Designing a minibinder against tail tubular protein A

The target is tail tubular protein A, a component of a bacteriophage tail.

Target sequence: MARTIGLSSELEVVNSVLSVTGDAPVQSLDDTYQPVYIIRDMINTESRRLQTEGFWFNTERGVELTTNQVTGTINVPFNILKFEPSDTRYVLRGSEVYDKVERTNLITGPITADLYLMMTFEQLPQSAREYLRTLCRIRYNNEYFGEQSIKGDLQADFQRAKTELDKEHIDNEKINIFEAQAVRNVAFKNRRG

The starting binder is a three-helix protein of 63 residues: SIDDLSFPEAMEAFTEKYNELLNKKDYEGAKELVRAARDYAERQGFNDSERFDAILERLDEKS

Predicted complex (target, then binder):
């Protein structure tokens, strides 16, 4: 299987996690094979948790959200993980912004918010993929194998991956502050309906 | 088809269609779309059923 230069494929990550128990690698991401299903679900769960923290690759900062002129409401993208408006009077109820002060979902003006959006594995940078790989190896061992002798090594690998992800995040946030386009991608072009 | 898109691409497509249906005041169509998006998200492991259900509840209030 061909892969993107410098990026681990999802299959490689699944096989890395699977290898913790000594199981043979798989040739495809066939969800009918229980270990593959379990590991892919684990990767997705941990990816959601990670991305909810907000990183350069999944955060839109200072987005202007405008009112739908027909409904009078402001709707956020369906893949939103976290909504941080500049004015805390606003909260999400479903996909709609709600004003706690006026007690209405009818919002006259645009509002400004930070949006945390869910990216798939294929849209993650390598440092995030390494974070997930190493974390899921720890979790898979703990839940399905229980091998005590490798726990220290698994934890060391994870701490290294976490450090590299955090470092890259800091570096990219500096670029984002100055240029506003450092992590722009196609998924963020259509932020509003 | 929606299954040919990456998760963020599919969610963006669902969101765009949702806003289009709201613009037409097609609330029954909007509910059907939200159910499809919820089902798709669940297949992809994005378990956010409470948020999708809240959207459906608010659409019921409009219809």
């Amino acid at each position: 299987m061909a892969r993107t230069i410098g990026l681990s494929s999802e299959l490689e990550v699944v096989n890395s996690v699977l290898s913790v128990t000594g199981d043979a690698p798989v040739q495809s991401l066939d969800d009918t094979y229980q270990p593959v299903y379990i590991i892919r679900d684990m990767i997705n769960t941990e990816s959601r948790r990670l991305q909810t923290e907000g990183f350069w690759f999944n955060t839109e900062r200072g987005v202007e959200l405008t009112t739908n002129q027909v409904t009078g409401t402001i709707n956020v993208p369906f893949n939103i993980l976290k909504f941080e408006p500049s004015d805390t009077r606003y909260v999400l109820r479903g996909s709609e912004v709600y004003d706690k002060v006026e007690r209405t979902n009818l919002i006259t003006g645009p509002i400004t918010a930070d949006l945390y959006l869910m990216m798939t594995f294929e849209q993650l940078p390598q440092s995030a993929r390494e974070y997930l790989r190493t974390l899921c190896r720890i979790r898979y061992n703990n839940e399905y194998f229980g091998e005590q002798s490798i726990k220290g090594d698994l934890q060391a690998d994870f701490q290294r991956a976490k450090t590299e992800l955090d470092k890259e995040h800091i570096d990219n946030e500096k670029i984002n502050i100055f240029e506003a386009q450092a992590v722009r991608n196609v998924a963020f072009k259509n932020r509003r309906g | 088809s929606i299954d040919d898109l990456s998760f963020p691409e599919a969610m963006e497509a669902f969101t765009e269609k949702y806003n289009e249906l709201l613009n037409k005041k097609d609330y029954e169509g909007a509910k059907e779309l939200v159910r499809a998006a919820r089902d798709y998200a669940e297949r992809q492991g994005f378990n956010d059923s409470e948020r999708f259900d809240a959207i459906l509840e608010r659409l019921d209030e409009k219809s």

The site centres on a target loop containing Pro77, Phe78 and Asn79, with Arg48, Gly94, Ser95 and Met118 around it. All structures and binding effects here are computed estimates that would need confirming by experiment. Every swap is made in the binder, and each variant is built from and compared with the running best, initially the starting design.

Suppose tyrosine were introduced in place of Arg51. What would happen to binding? It is predicted to weaken. Arg51, in the binder's third helix, hydrogen-bonds to the backbone of target Phe78 and lies against Gly94. With tyrosine, no reliable bound arrangement emerges. A rigid ring probably cannot reach that backbone as arginine's long, flexible side chain does.

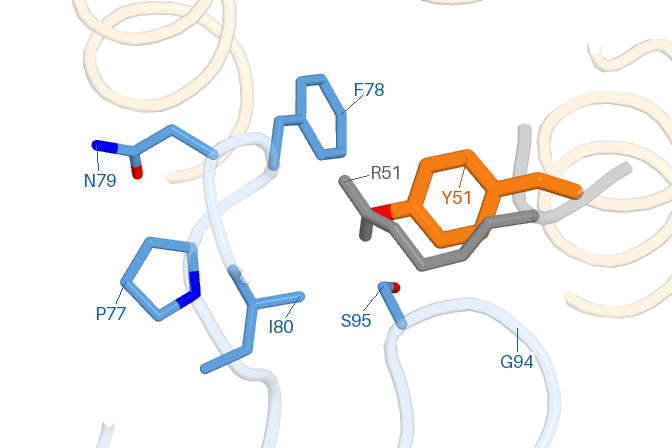
Tyrosine in place of Arg51 near target Phe78 and Gly94, with the old side chain gray, the new one orange and target residues blue. The close-ups each come from a single predicted structure, whose polar contacts are dashed; the discussion ignores those that don't recur across predictions.

Is binding lost with asparagine in place of Lys62? No, it is predicted to be preserved. Lys62, at the end of the third helix, forms a salt bridge with target Glu96, whereas asparagine makes no lasting contact. This peripheral charge pair seems dispensable, and the starting design remains the running best.

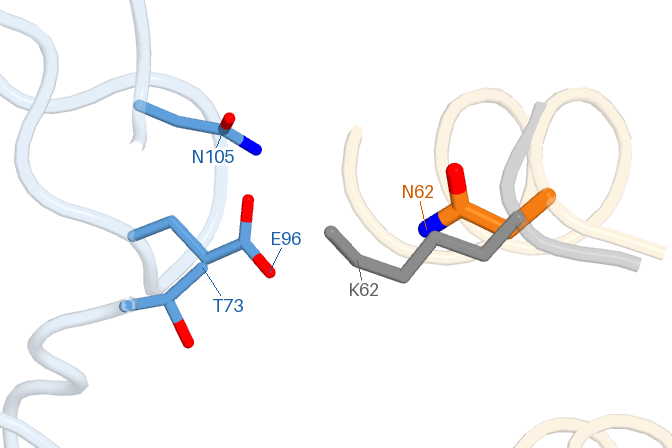
Asparagine in place of Lys62, with target Glu96 and Asn105.

Say we engineered glutamine in place of Arg51. Gain, loss or no real change? A predicted loss. The binder no longer docks convincingly, leaving no clear counterpart to arginine's bond with the target's Phe78 backbone. Glutamine and tyrosine can both donate hydrogen bonds, so arginine's reach or positive charge is probably what matters.

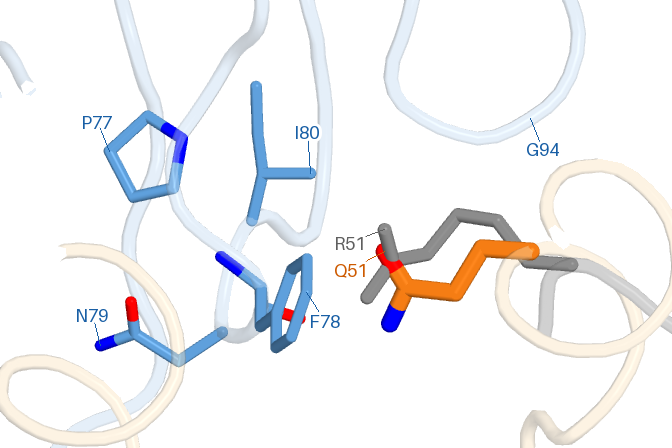
Glutamine in place of Arg51, laid onto the earlier design's pose, near target Phe78 and Gly94.

How would you characterise the impact of aspartate in place of Glu12 together with glutamate in place of Ala54? The modelled bound state is greatly stabilised, and both swaps enter the running best. Position 12, in the first helix, has no lasting target contact either way. In the third helix, Ala54 only grazes target Gly94, while glutamate rests against Arg93 and Gly94 and hydrogen-bonds to the Gly94 backbone. Binder Leu33 also meets target Phe78. The new glutamate contacts are a plausible explanation, but neither swap is tested alone.

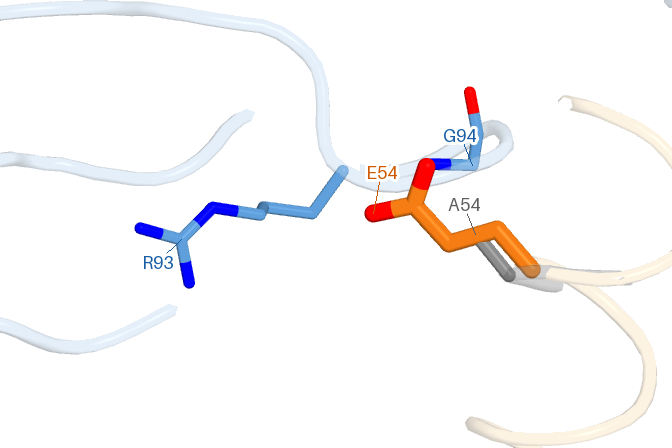
Glutamate in place of Ala54, with target Arg93 and Gly94.

Is my colleague right that the variant with threonine in place of Ile55 binds more poorly than the running best? Yes, predicted binding is much poorer. From the third helix, Ile55 covers target Phe78, Gly94 and Ser95. Threonine still touches Phe78 and hydrogen-bonds to the Ser95 backbone, but loses Gly94, and some first-helix packing disappears too. Nonpolar bulk appears to be worth more here than an added hydrogen bond.

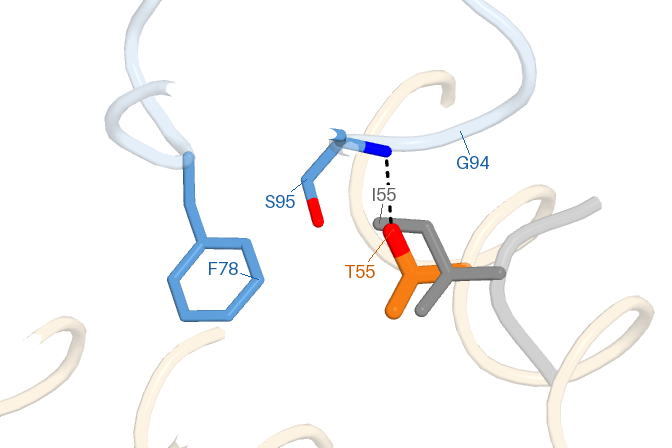
Threonine in place of Ile55, with target Phe78, Gly94 and Ser95.

Does the variant with arginine in place of Thr15 bind more tightly than the running best? No, far less tightly in the prediction. Thr15, in the first helix, sits against target Pro77 and hydrogen-bonds to the Phe78 backbone. Arginine stretches along Val76 and Pro77 and bonds to the Asn75 backbone instead. Across the interface, binder Phe46 and Asn47 lose contacts, suggesting that the long side chain disturbs how the binder sits.

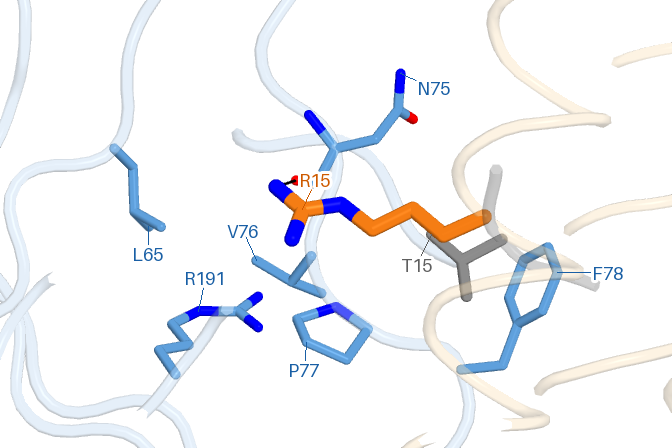
Arginine in place of Thr15, with target Asn75, Val76, Pro77 and Phe78.

Suppose asparagine were introduced in place of Leu22. What would happen to binding? It is expected to weaken sharply. Leu22, late in the first helix, leans on target Thr71, and the variant has no dependable docking position. That is a large effect for a modest contact. Leucine may also support the binder's own fold, since asparagine is polar and less suited to a helix.

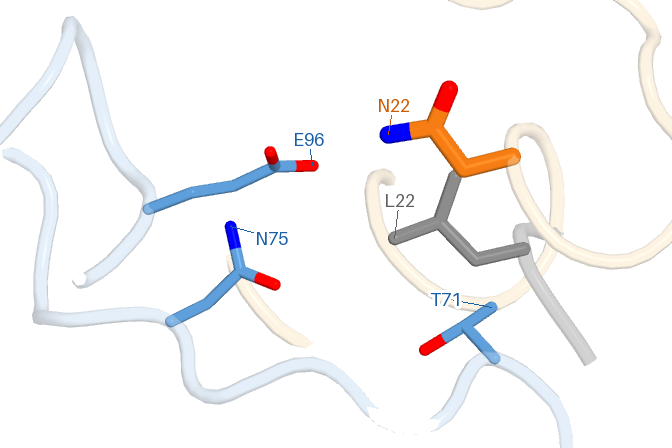
Asparagine in place of Leu22, with target Thr71 and Asn75.

Is binding lost with leucine in place of Pro8 and aspartate in place of Asn47? Yes, predicted binding declines steeply. Pro8, near the start of the first helix, fits against target Met119 and Gln123, while leucine only brushes them and Asn79. In the loop before the third helix, position 47 keeps its backbone hydrogen bond to target Arg48. The looser fit at position 8 may contribute, but the swaps' effects cannot be separated.

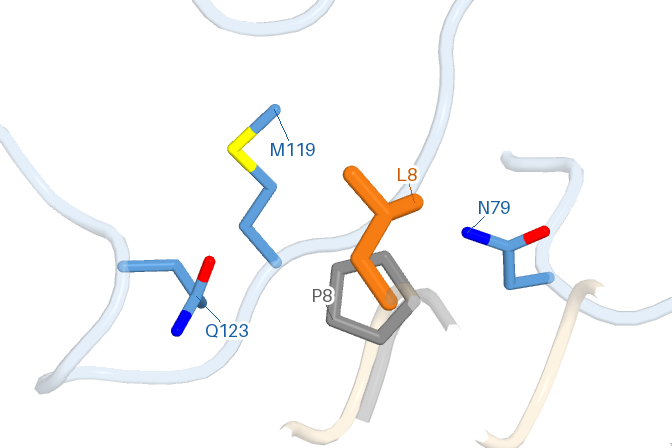
Leucine in place of Pro8, with target Asn79, Met119 and Gln123.

Say we engineered aspartate in place of Phe46. Gain, loss or no real change? No real change is predicted, so the running best stands. This loop phenylalanine contacts target Arg48, Asn79, Leu81 and Met118. Aspartate keeps Met118 and forms a salt bridge with Arg48. The charge pair may offset both the lost ring packing and losses elsewhere, including binder Thr15's hydrogen bond.

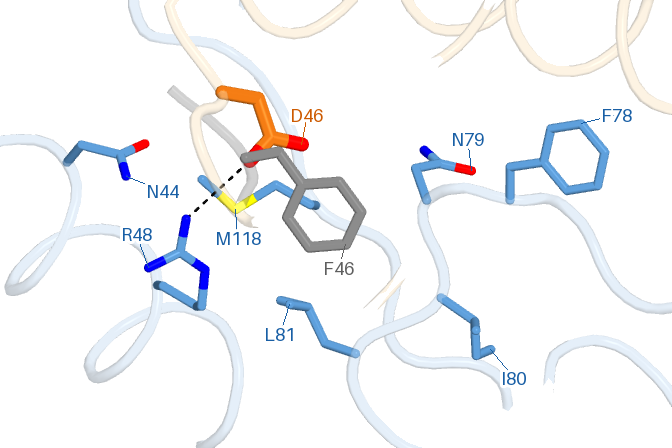
Aspartate in place of Phe46, with target Arg48, Asn79, Leu81 and Met118.

How would you characterise the impact of tryptophan in place of Asp48? The modelled bound state is heavily destabilised. Binder Asp48, in the same loop, forms a salt bridge with target Arg48. With the bulky, neutral tryptophan, the binder docks differently, and the new ring lies against target Asn172 and Ile175. The acid probably helps hold the original orientation.

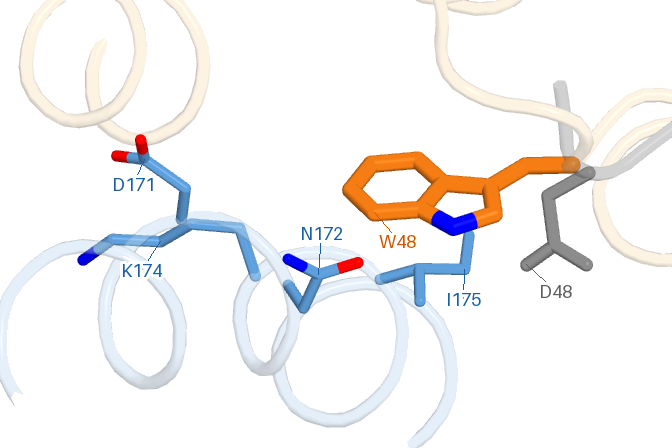
Tryptophan in place of Asp48, with the old binder laid onto the new pose, near target Asn172 and Ile175.

My colleague thinks the variant with methionine in place of Ile55 binds more poorly than the running best. Is that true? No, it is predicted to bind more strongly, and becomes the running best. Methionine covers target Phe78, Gly94 and Ser95 just as isoleucine does, while binder Leu33 loses touch with Phe78. The contacts alone do not explain the gain. A longer, flexible nonpolar chain may fit this surface better, consistent with the poor result for small, polar threonine.

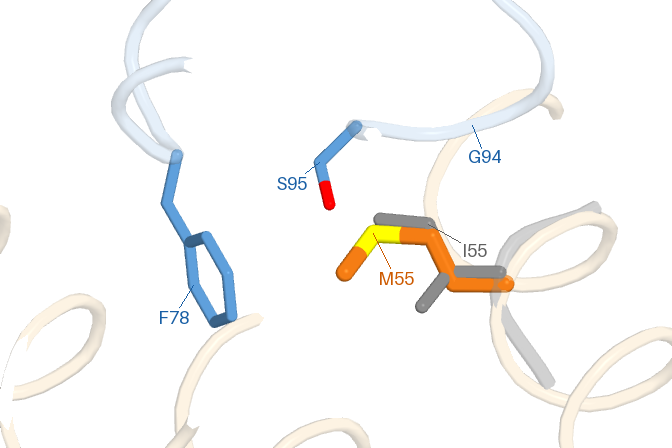
Methionine in place of Ile55, with target Phe78, Gly94 and Ser95.

Does the variant with serine in place of Leu22 and glutamine in place of Asn47 bind more tightly than the running best? No, it is computed to bind much less tightly. Leu22 now only skims target Thr71 and Asn75, and Asn47 bonds through its backbone to target Arg48. After the swaps, the binder's placement is uncertain. This echoes the earlier polar swap at position 22, although either change could be responsible.

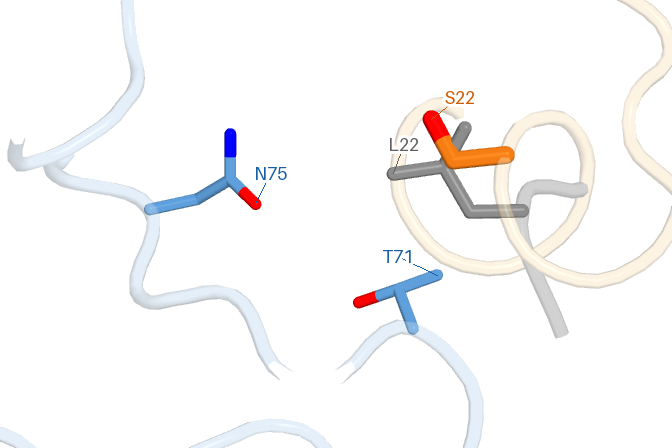
Serine in place of Leu22, with target Thr71 and Asn75.

Suppose serine were introduced in place of Asn23. What would happen to binding? It is predicted to improve, and the swap joins the running best. At the end of the first helix, both side chains hydrogen-bond to target Asn68 and touch Val70. Binder Asn19 gains a hydrogen bond to target Asn75, while binder Glu54 loses its contacts with target Arg93 and Gly94. The shorter serine may let this helix settle closer, and the Glu54 contacts appear not to be essential.

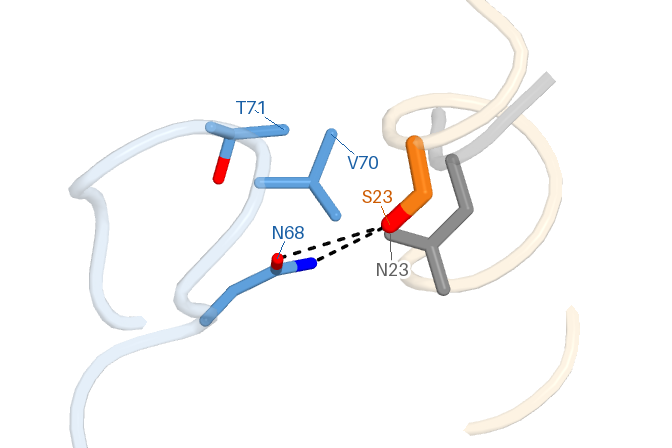
Serine in place of Asn23, with target Asn68, Val70 and Thr71.

Is binding lost with glutamate in place of Phe7? Yes, predicted binding falls sharply. At the start of the first helix, Phe7 lies across target Asn79, Met118 and Thr120. The glutamate variant yields no trustworthy complex, probably because a charged side chain cannot replace the ring's broad packing on this uncharged patch.

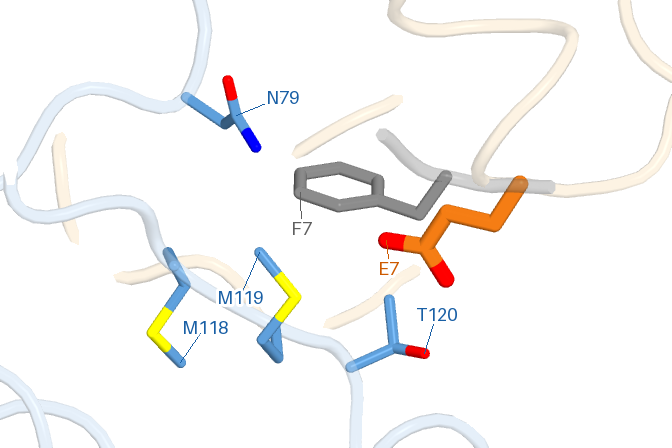
Glutamate in place of Phe7, with target Asn79, Met118 and Thr120.

Say we engineered isoleucine in place of Phe7. Gain, loss or no real change? A large predicted loss. The ring's contacts with target Asn79, Met118 and Thr120 again give way to an unsettled docking. Since isoleucine is also hydrophobic, the size and flat shape of phenylalanine seem to matter.

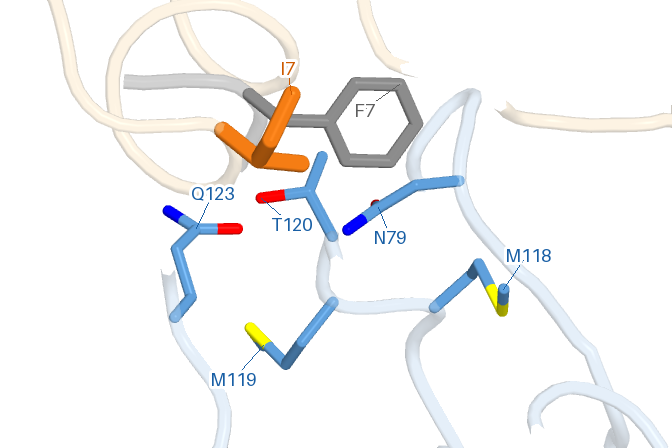
Isoleucine in place of Phe7, with target Asn79, Met118 and Thr120.

How would you characterise the impact of glutamate in place of Met11 and valine in place of Asn47? The modelled bound state is strongly destabilised. Met11, in the first helix, nestles against target Phe78 and Asn79, and Asn47 makes its backbone bond to target Arg48. The variant finds no convincing position. A charge beside Phe78 could be costly, as could a branched residue in the loop, so neither swap can be singled out.

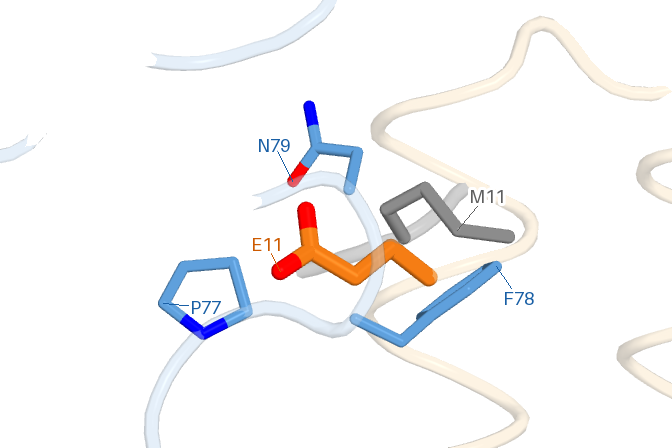
Glutamate in place of Met11, with target Pro77, Phe78 and Asn79.

Is it true, as my colleague thinks, that the variant with tyrosine in place of Asn47 binds more poorly than the running best? Yes, predicted binding is far poorer. The backbone bond to target Arg48 survives and binder Glu54 regains its contacts, though binder Phe46 slips off target Leu81. These shifts hardly explain so large a drop. Asparagine may help shape the loop, which would fit the poor showing of every variant that replaces it.

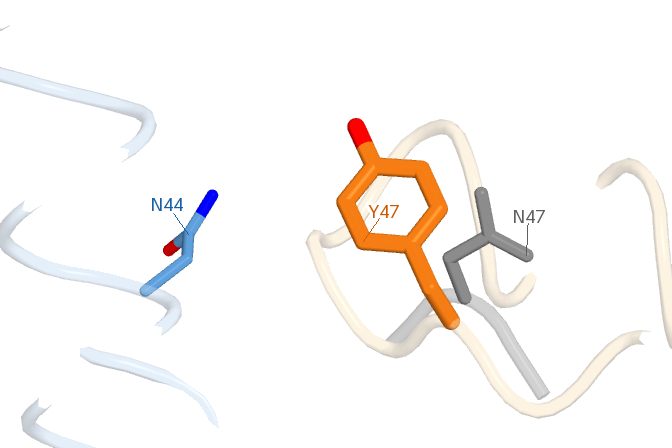
Tyrosine in place of Asn47, with target Asn44.

The best design overall carries aspartate in place of Glu12, serine in place of Asn23, glutamate in place of Ala54 and methionine in place of Ile55. Its modelled interface is confident, and it is predicted to bind far better than the starting design.

Final sequence: SIDDLSFPEAMDAFTEKYNELLSKKDYEGAKELVRAARDYAERQGFNDSERFDEMLERLDEKS

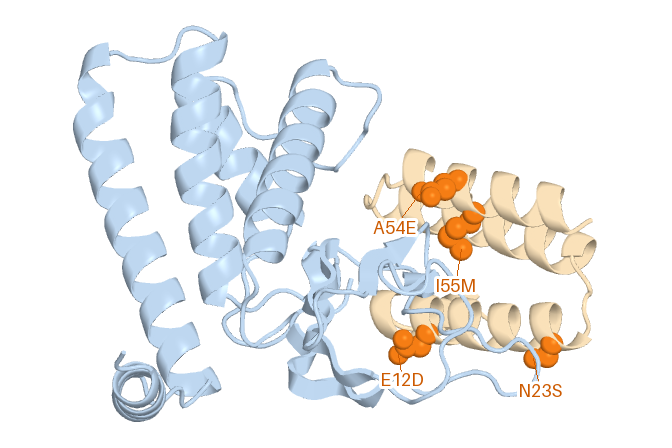
The whole final complex, with the target pale blue, the binder pale orange and side chains that differ from the start as orange spheres.

What does this target want from a binder? The predictions favor a nonpolar pocket around target Phe78, lined by binder Met11, Phe14, Tyr18, Ala37, Phe52 and Met55, with compact Thr15 and long Arg51 hydrogen-bonding to the Phe78 backbone. At binder position 55, methionine does better than isoleucine, and threonine much worse. They also favor an aromatic ring at position 7 against target Met118, leucine at 22 and a small polar serine at 23 beside target Asn68. Asp12 and Glu54 are supported only as a pair.

Facing target Arg48, the predictions favor keeping binder Asn47 and an acid at position 48, while position 46 accepts phenylalanine or aspartate. Lys62's salt bridge is optional. They argue against replacing Phe7 or Arg51, putting polar residues at 22 or 55, and putting bulky ones at 15, 47 or 48.